The starting design is a 112-residue nanobody that finds no well-defined position on its target, a STAS domain-containing protein from the FCB group of bacteria. All structures and outcomes here are computed predictions, untested by experiment.

Starting nanobody: EVQLVESGGGLVQAGGSLRLSCVASGITISKRVMAWYRQPPGNERDWVATIADDILIYADSVKGRFTVSRDNAKNTLYLQMNSLEPEDTATYYCWDWGDPIWGQGTLVTVSS

Target: MYMAMNERMVNGVMVIELSGKFLNDPQVSDFVDRFSDLKESGAYKVVTDLGGVNYISSAGVGALVGGAKSLREDSGDLKLANLSERTENVLISRLGSVFNIFHTVDEAVNSF

Co-folded model of the target and the binder:
């Protein structure tokens, strides 16, 4: 039950690389706490790279929804990139209109 | 200044019910993505539920037993907890994704 998070700034956009399983606690709690830090520091343009994520839980979906809608309130966004076909099918089939989804991280970054 | 004040916790026997309240100030709760989290004694914070507009998402462990609602006139978020179990024992927190700062929470203790 783990998720690794790596972060880098690309042209003013925070790219968060997620890997493993984006499951319920503690991995979703770590994302939520990090999101709090990002908002506090003024990082409102975020891309999550889901290329290493092989499973996403309801808690993970909830965190992504929360992050996206919250950042949009500050003229930003939390965009999703590099999804596996399985993860994309899960998100699009139920929440496709909620997220801005891109094939590559570069496409997502450049969309800002 | 955003403040979220949780209340309504207490001691309840297994099978019982409680309603938690989260009174918000500094935000309009109906325009935010809100969530409930809980922290069992000695454990990490667990996600319980998220409400975003008309989207309601619940943790599998509470589905069918817990219901999130809002009273916009009172700027208050509720968590109705039915069929409580000892594993529901935790400090419960409401969470505003727009201004993600943790409050004091309200303790719920479920005895067998």
């Amino acid at each position: 039950m783990y998720m690794a998070m790596n972060e880098r700034m690309v042209n003013g956009v925070m790219v968060i690389e997620l890997s493993g399983k984006f499951l319920n606690d503690p991995q979703v709690s770590d994302f939520v706490d990090r999101f709090s830090d990002l908002k506090e520091s003024g990082a409102y343009k975020v891309v999550t790279d889901l290329g290493g994520v092989n499973y996403i839980s309801s808690a993970g979906v909830g965190a992504l929804v929360g992050g996206a809608k919250s950042l949009r309130e500050d003229s930003g966004d939390l965009k999703l990139a590099n999804l596996s076909e399985r993860t994309e099918n899960v998100l699009i089939s139920r929440l496709g209109s909620v997220f801005n989804i891109f094939h590559t991280v570069d496409e997502a970054v450049n969309s800002f | 200044e955003v403040q979220l004040v949780e209340s309504g916790g207490g001691l309840v026997q297994a099978g019982g019910s409680l309603r938690l309240s989260c009174v918000a100030s500094g935000i309009t709760i109906s325009k935010r993505v809100m969530a409930w989290y809980r922290q069992p004694p000695g454990n990490e914070r667990d996600w319980v539920a998220t409400i975003a507009d008309d989207i309601l998402i619940y943790a599998d462990s509470v589905k069918g037993r817990f219901t999130v609602s809002r009273d916009n006139a009172k700027n208050t978020l509720y968590l109705q907890m039915n069929s409580l179990e000892p594993e529901d024992t935790a400090t419960y927190y409401c969470w505003d994704w727009g201004d993600p700062i943790w409050g004091q929470g309200t303790l719920v203790t479920v005895s067998s």

Residues are numbered sequentially along each chain, without antibody conventions. Each mutant is compared with the parent, the best design so far.

## W97P and P100I

The CDR3 mutations W97P and P100I give a mutant that ranks worse than the parent. They remove a large aromatic ring and relocate a backbone-restricting proline, but neither design is placed reliably enough for contacts to explain the result.

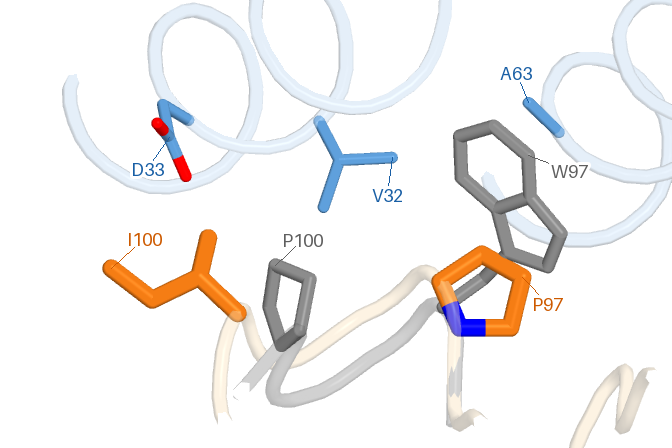
W97P and P100I are overlaid near target V32, D33 and A63, with old side chains gray, new ones orange and target residues blue. The close-ups each come from a single predicted structure, whose polar contacts are dashed; the text counts only contacts that most of the models share.

## I55A and P100R

Pairing I55A in CDR2 with P100R in CDR3 is predicted to be harmful. One mutation trims a hydrophobic side chain and the other adds a flexible positive one. The pose stays uncertain, as does the cause.

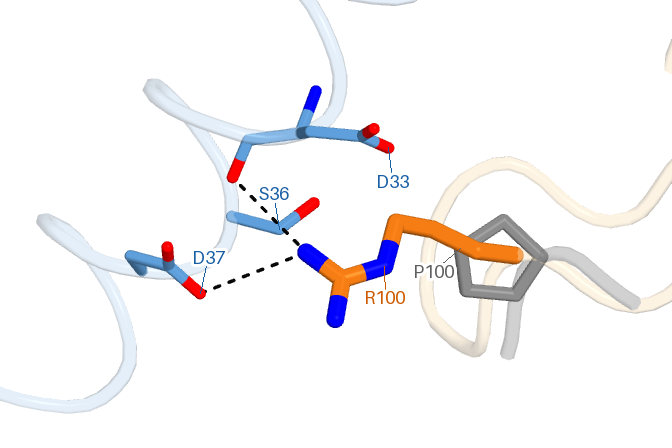
P100R is overlaid near target D33, S36 and D37.

## R32F and P100K

With R32F in CDR1 and P100K in CDR3, the mutant scores below the parent. A positive charge effectively moves between loops, leaving an aromatic ring behind, and there is still no dependable interface to interpret.

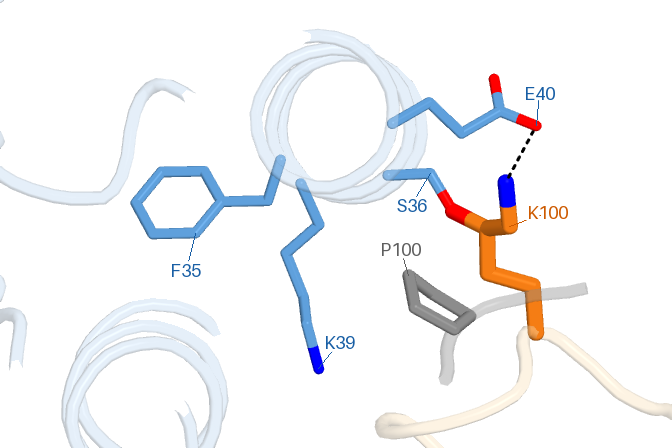
P100K appears with target F35, S36, K39 and E40.

## I57T and Y58L

The adjacent CDR2 mutations I57T and Y58L make a poorer predicted binder. Position 57 becomes smaller and more polar, while 58 loses its ring. The nanobody's placement remains unresolved, so contacts offer no explanation.

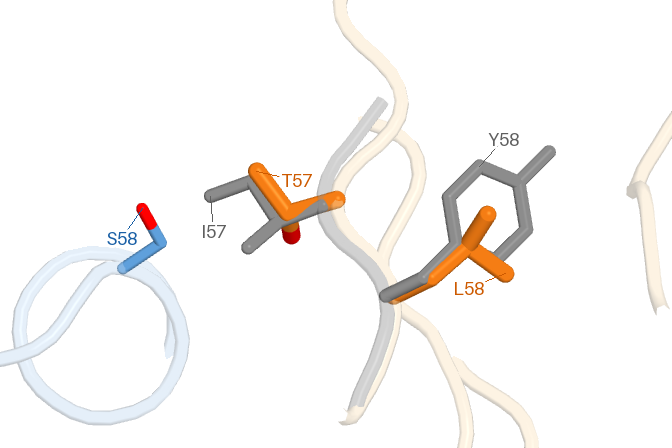
I57T and Y58L are overlaid near target S58.

## R32K and G98S

R32K in CDR1 and G98S in CDR3 are together predicted to be advantageous, and this mutant becomes the parent. A defined pose emerges against the target's helices. Binder K32 forms a salt bridge with target E73, while binder S98 makes a hydrogen bond to the same glutamate and a backbone hydrogen bond with target K39.

Serine supplies a hydroxyl that glycine lacks and may also steady the loop; lysine keeps the positive charge in a smaller group. Neither mutation can be credited alone.

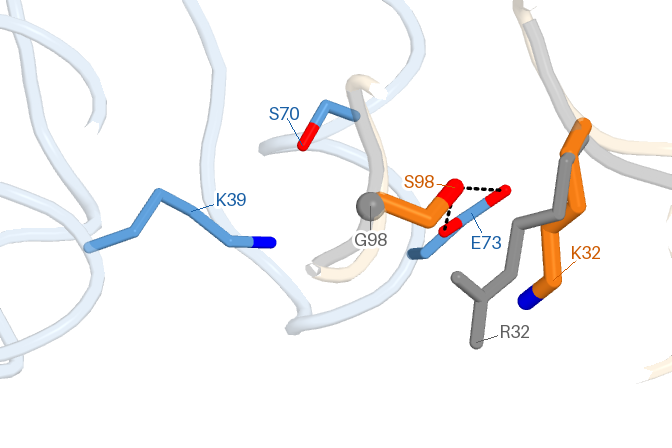
G98S and R32K are shown with target K39, S70 and E73.

## V33Q and I55N

The mutant carrying V33Q in CDR1 and I55N in CDR2 ranks far worse. In the parent, V33 rests against target G66 and K69, and I55 against target L95. With polar amides at both positions, the pose becomes uncertain. Glycine leaves an open patch on a helix, which plausibly suits compact valine better than glutamine, and asparagine is an unlikely partner for leucine.

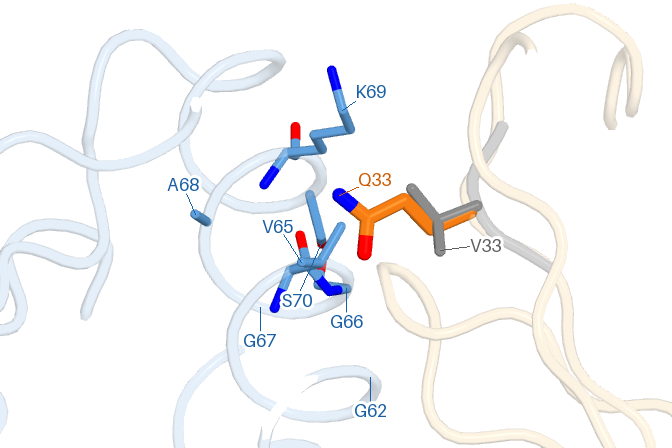
V33Q is overlaid near target G62, V65, G66 and K69.

## D53Y and S98L

Combining D53Y in CDR2 with S98L in CDR3 is predicted to be severely damaging. Tyrosine cannot reproduce the salt bridge from binder D53 to target K69, and leucine has no hydroxyl to offer target E73. Either loss, or the added bulk, could explain why no clear pose remains.

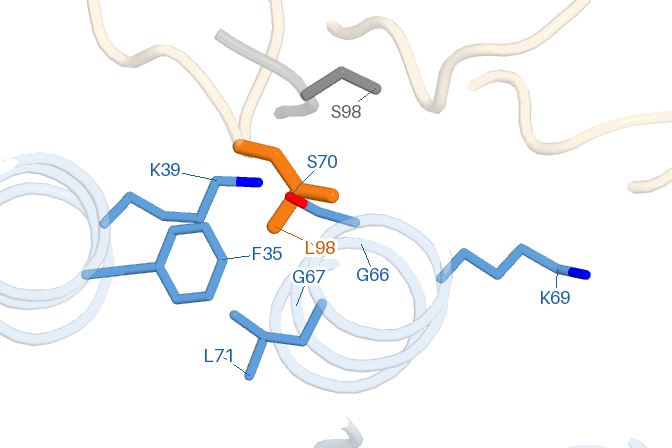
S98L is overlaid near target F35, K39 and S70.

## Y58F and P100G

Y58F in CDR2 with P100G in CDR3 scores below the parent. Binder residue 58 only grazes target S58, with or without its hydroxyl. Binder P100, however, lies against target F35, S36 and K39, with a backbone hydrogen bond to S36, whereas glycine merely brushes S36.

Elsewhere, binder K32 loses its salt bridge, I55 leaves target L95, and binder I57 shifts from target S58 to V65. Binder E44 and W47 gain contacts with target D25 and G62, respectively. Lost packing at position 100 is a plausible cause, though it is not isolated.

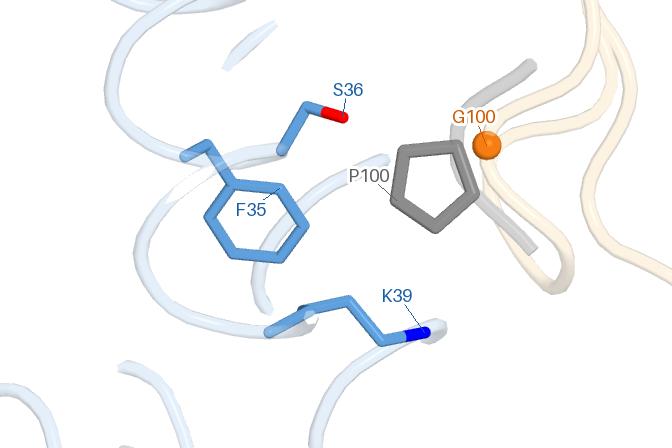
P100G is shown beside target F35, S36 and K39.

## T50H and S98R

T50H in CDR2 and S98R in CDR3 yield a much poorer predicted binder. The parent's T50 just reaches target G62, and its S98 bonds with target K39 and E73; the mutant has no reliable placement. Arginine could in principle pair with that glutamate, so the result may reflect too little room at one or both sites.

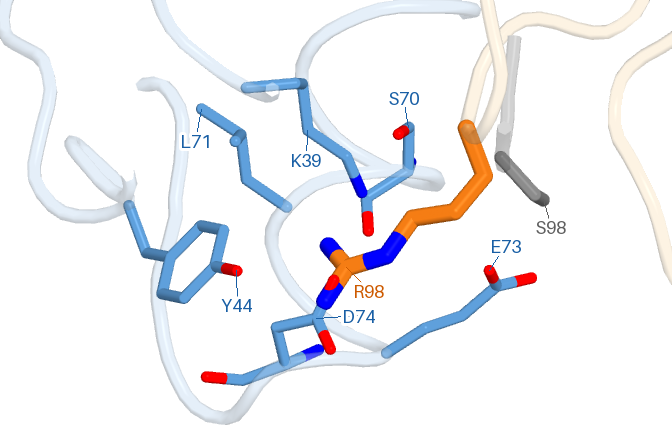
S98R is overlaid near target K39, S70, E73 and D74.

## K32S and A52Y

With K32S in CDR1 and A52Y in CDR2, the design ranks far worse and loses its defined pose. Serine gives up the salt bridge to target E73, while tyrosine puts a large ring where a methyl group met target K69. Lost charge pairing and crowding are both possible causes.

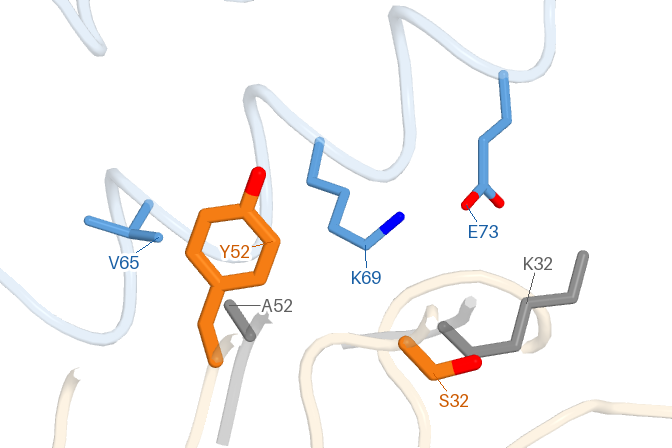
A52Y and K32S appear with target V65, K69 and E73.

## A52P and Y58S

The CDR2 pair A52P and Y58S is predicted to be very harmful. The parent's A52 sits against target K69 and its Y58 skims target S58, but the mutant cannot be placed with confidence. Proline may distort the loop, or the aromatic ring may support the nanobody's own structure.

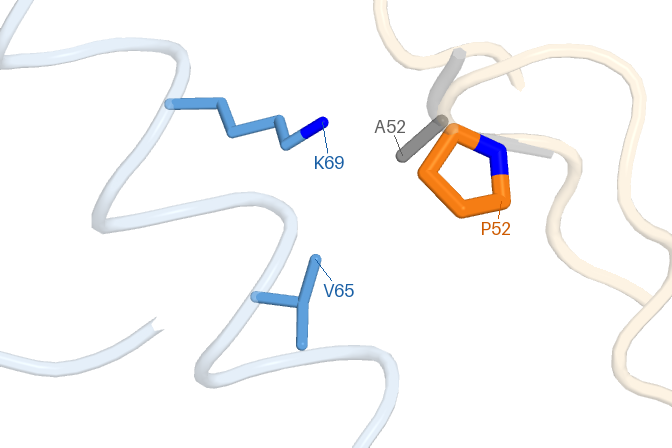
A52P is shown near target V65 and K69.

## I57L and P100V

I57L in CDR2 with P100V in CDR3 scores above the parent, and both are carried forward. Where binder I57 met target S58, leucine reaches the more hydrophobic V61. Binder V100 keeps proline's packing against target F35, S36 and K39 and adds E40, though the backbone hydrogen bond goes. Binder E44 also meets target D25, while binder K32 loses its salt bridge.

Better nonpolar fit may outweigh the lost polar bonds. The similar P100I belonged to a poorer mutant, but there it accompanied W97P in a design without a settled pose.

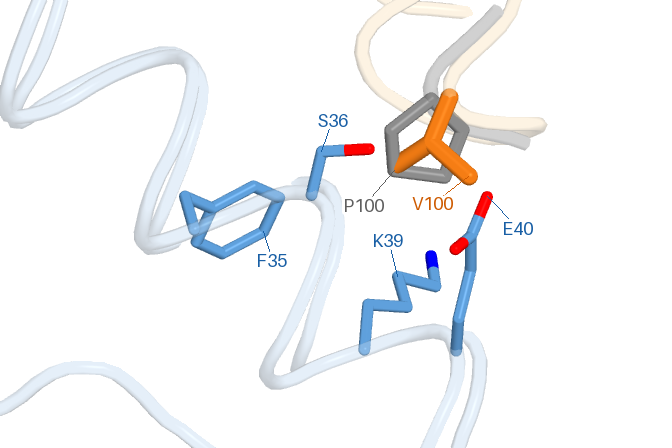
P100V appears beside target F35, S36, K39 and E40.

## K32R and D53N

The mutant with K32R in CDR1 and D53N in CDR2 scores far below the parent. Binder K32 makes only glancing contact with target E73, and arginine holds no lasting contact. At binder position 53, a salt bridge to target K69 dwindles to a light touch. Since asparagine is nearly the shape of aspartate, the missing charge is a likely cause, although K32R may contribute.

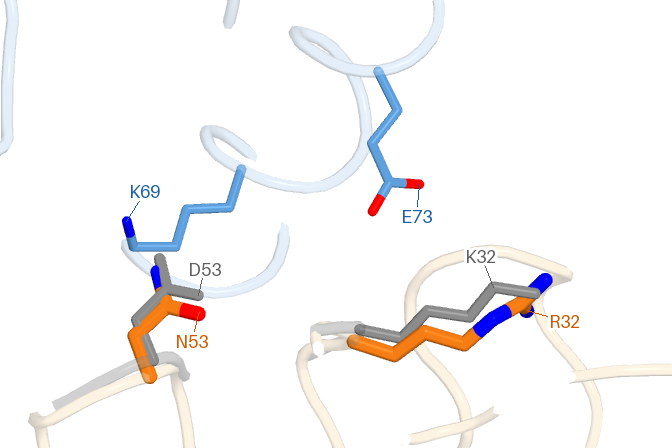
D53N and K32R are shown with target K69 and E73.

## A52V and D99R

Together, A52V in CDR2 and D99R in CDR3 are predicted to be helpful, giving the next parent. Valine retains alanine's contact with target K69 and extends to V65, suggesting room for modest growth where tyrosine and proline may fit poorly. Binder residue 99 has no persistent target contact with either charge, so any effect is presumably indirect. Binder K32 regains its salt bridge, and E44 parts from target D25.

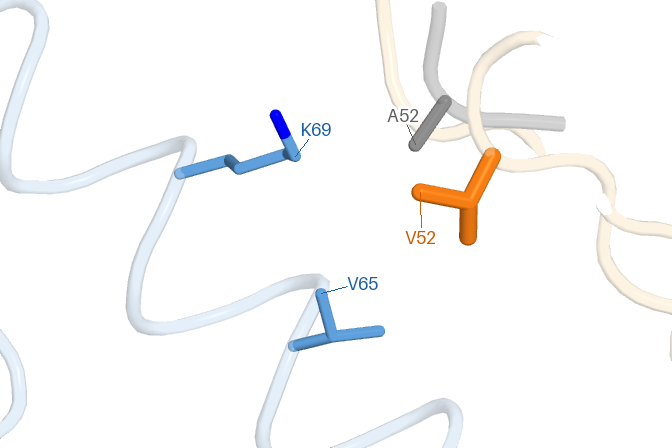
A52V appears beside target V65 and K69.

## K31D and L56I

K31D in CDR1 and L56I in CDR2 produce a better predicted binder, and both are kept. Neither position steadily touches the target before or after. Nearby, binder K32, T50 and L57 gain packing against target E73, G62 and V61, respectively. Altered loop shape or overall charge may be responsible, but the contacts do not settle it.

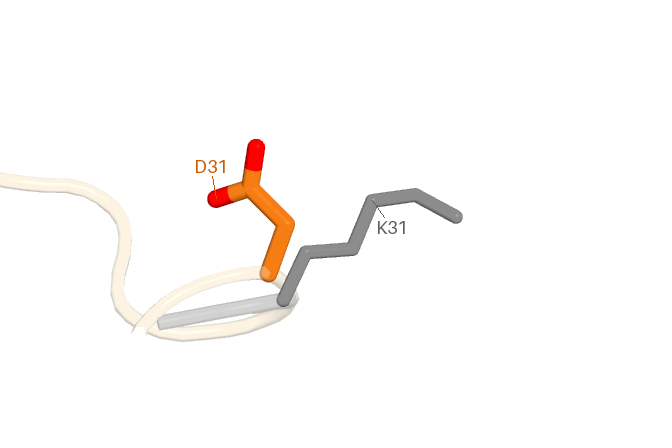
K31D is shown with no target residue close enough to draw.

## V52W and W97L

V52W in CDR2 combined with W97L in CDR3 ranks far worse, leaving no dependable pose. The parent's W97 nestles among target F31, V32, F35, A63, G66 and G67, with a backbone hydrogen bond to S70. Leucine probably underfills this space between helices, while tryptophan at binder position 52 may crowd target V65 and K69. Their effects cannot be separated.

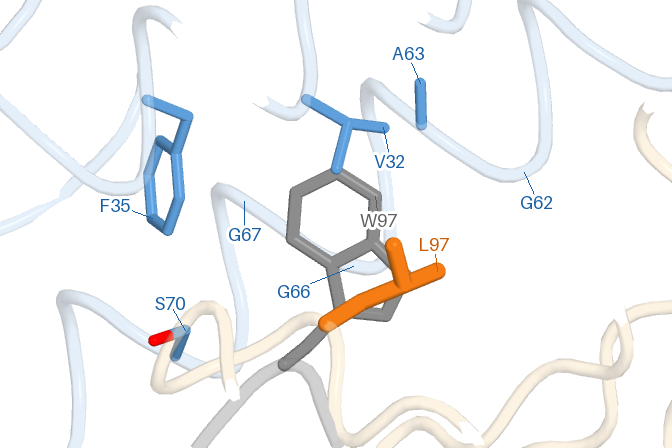
W97L is overlaid near target V32, F35, A63, G66 and G67.

## What the predictions favor

The best design carries K31D, R32K, A52V, L56I, I57L, G98S, D99R and P100V. It ranks far better than the start and has a confidently modelled interface.

Final nanobody: EVQLVESGGGLVQAGGSLRLSCVASGITISDKVMAWYRQPPGNERDWVATIVDDIILYADSVKGRFTVSRDNAKNTLYLQMNSLEPEDTATYYCWDWSRVIWGQGTLVTVSS

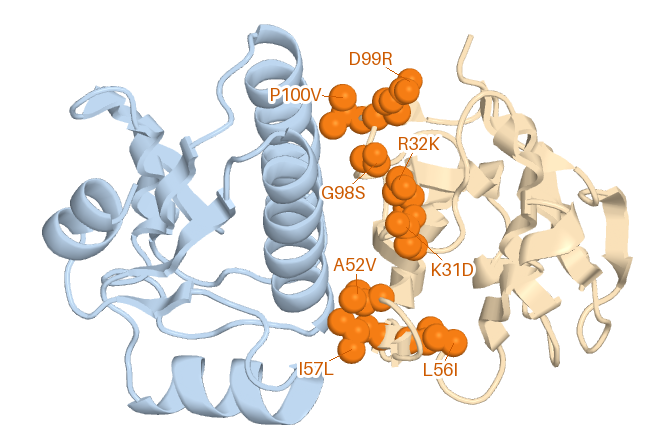
The final complex shows the target in pale blue, the binder in pale orange and side chains changed from the start as orange spheres.

The predictions favor a large aromatic residue at binder position 97, lodged between the target's helices, and moderate aliphatic side chains at 33, 52, 55, 57 and 100. Binder W95 and W102 cover target V32, binder W47 meets target S58 and A59, and binder R45 pairs with target D33, though no mutant probes these four.

The preferred polar partners are aspartate at binder position 53 for target K69, and serine at binder position 98 for target K39 and E73. Lysine at binder position 32 also suits that glutamate, although its salt bridge comes and goes.

Because every mutant carries two mutations, single-site preferences remain inferences. Within that limit, the predictions argue against bulky residues at binder positions 50, 52 and 98, proline at 52, polar amides at 33 and 55, a neutral residue at 53, a smaller one at 97, and glycine at 100.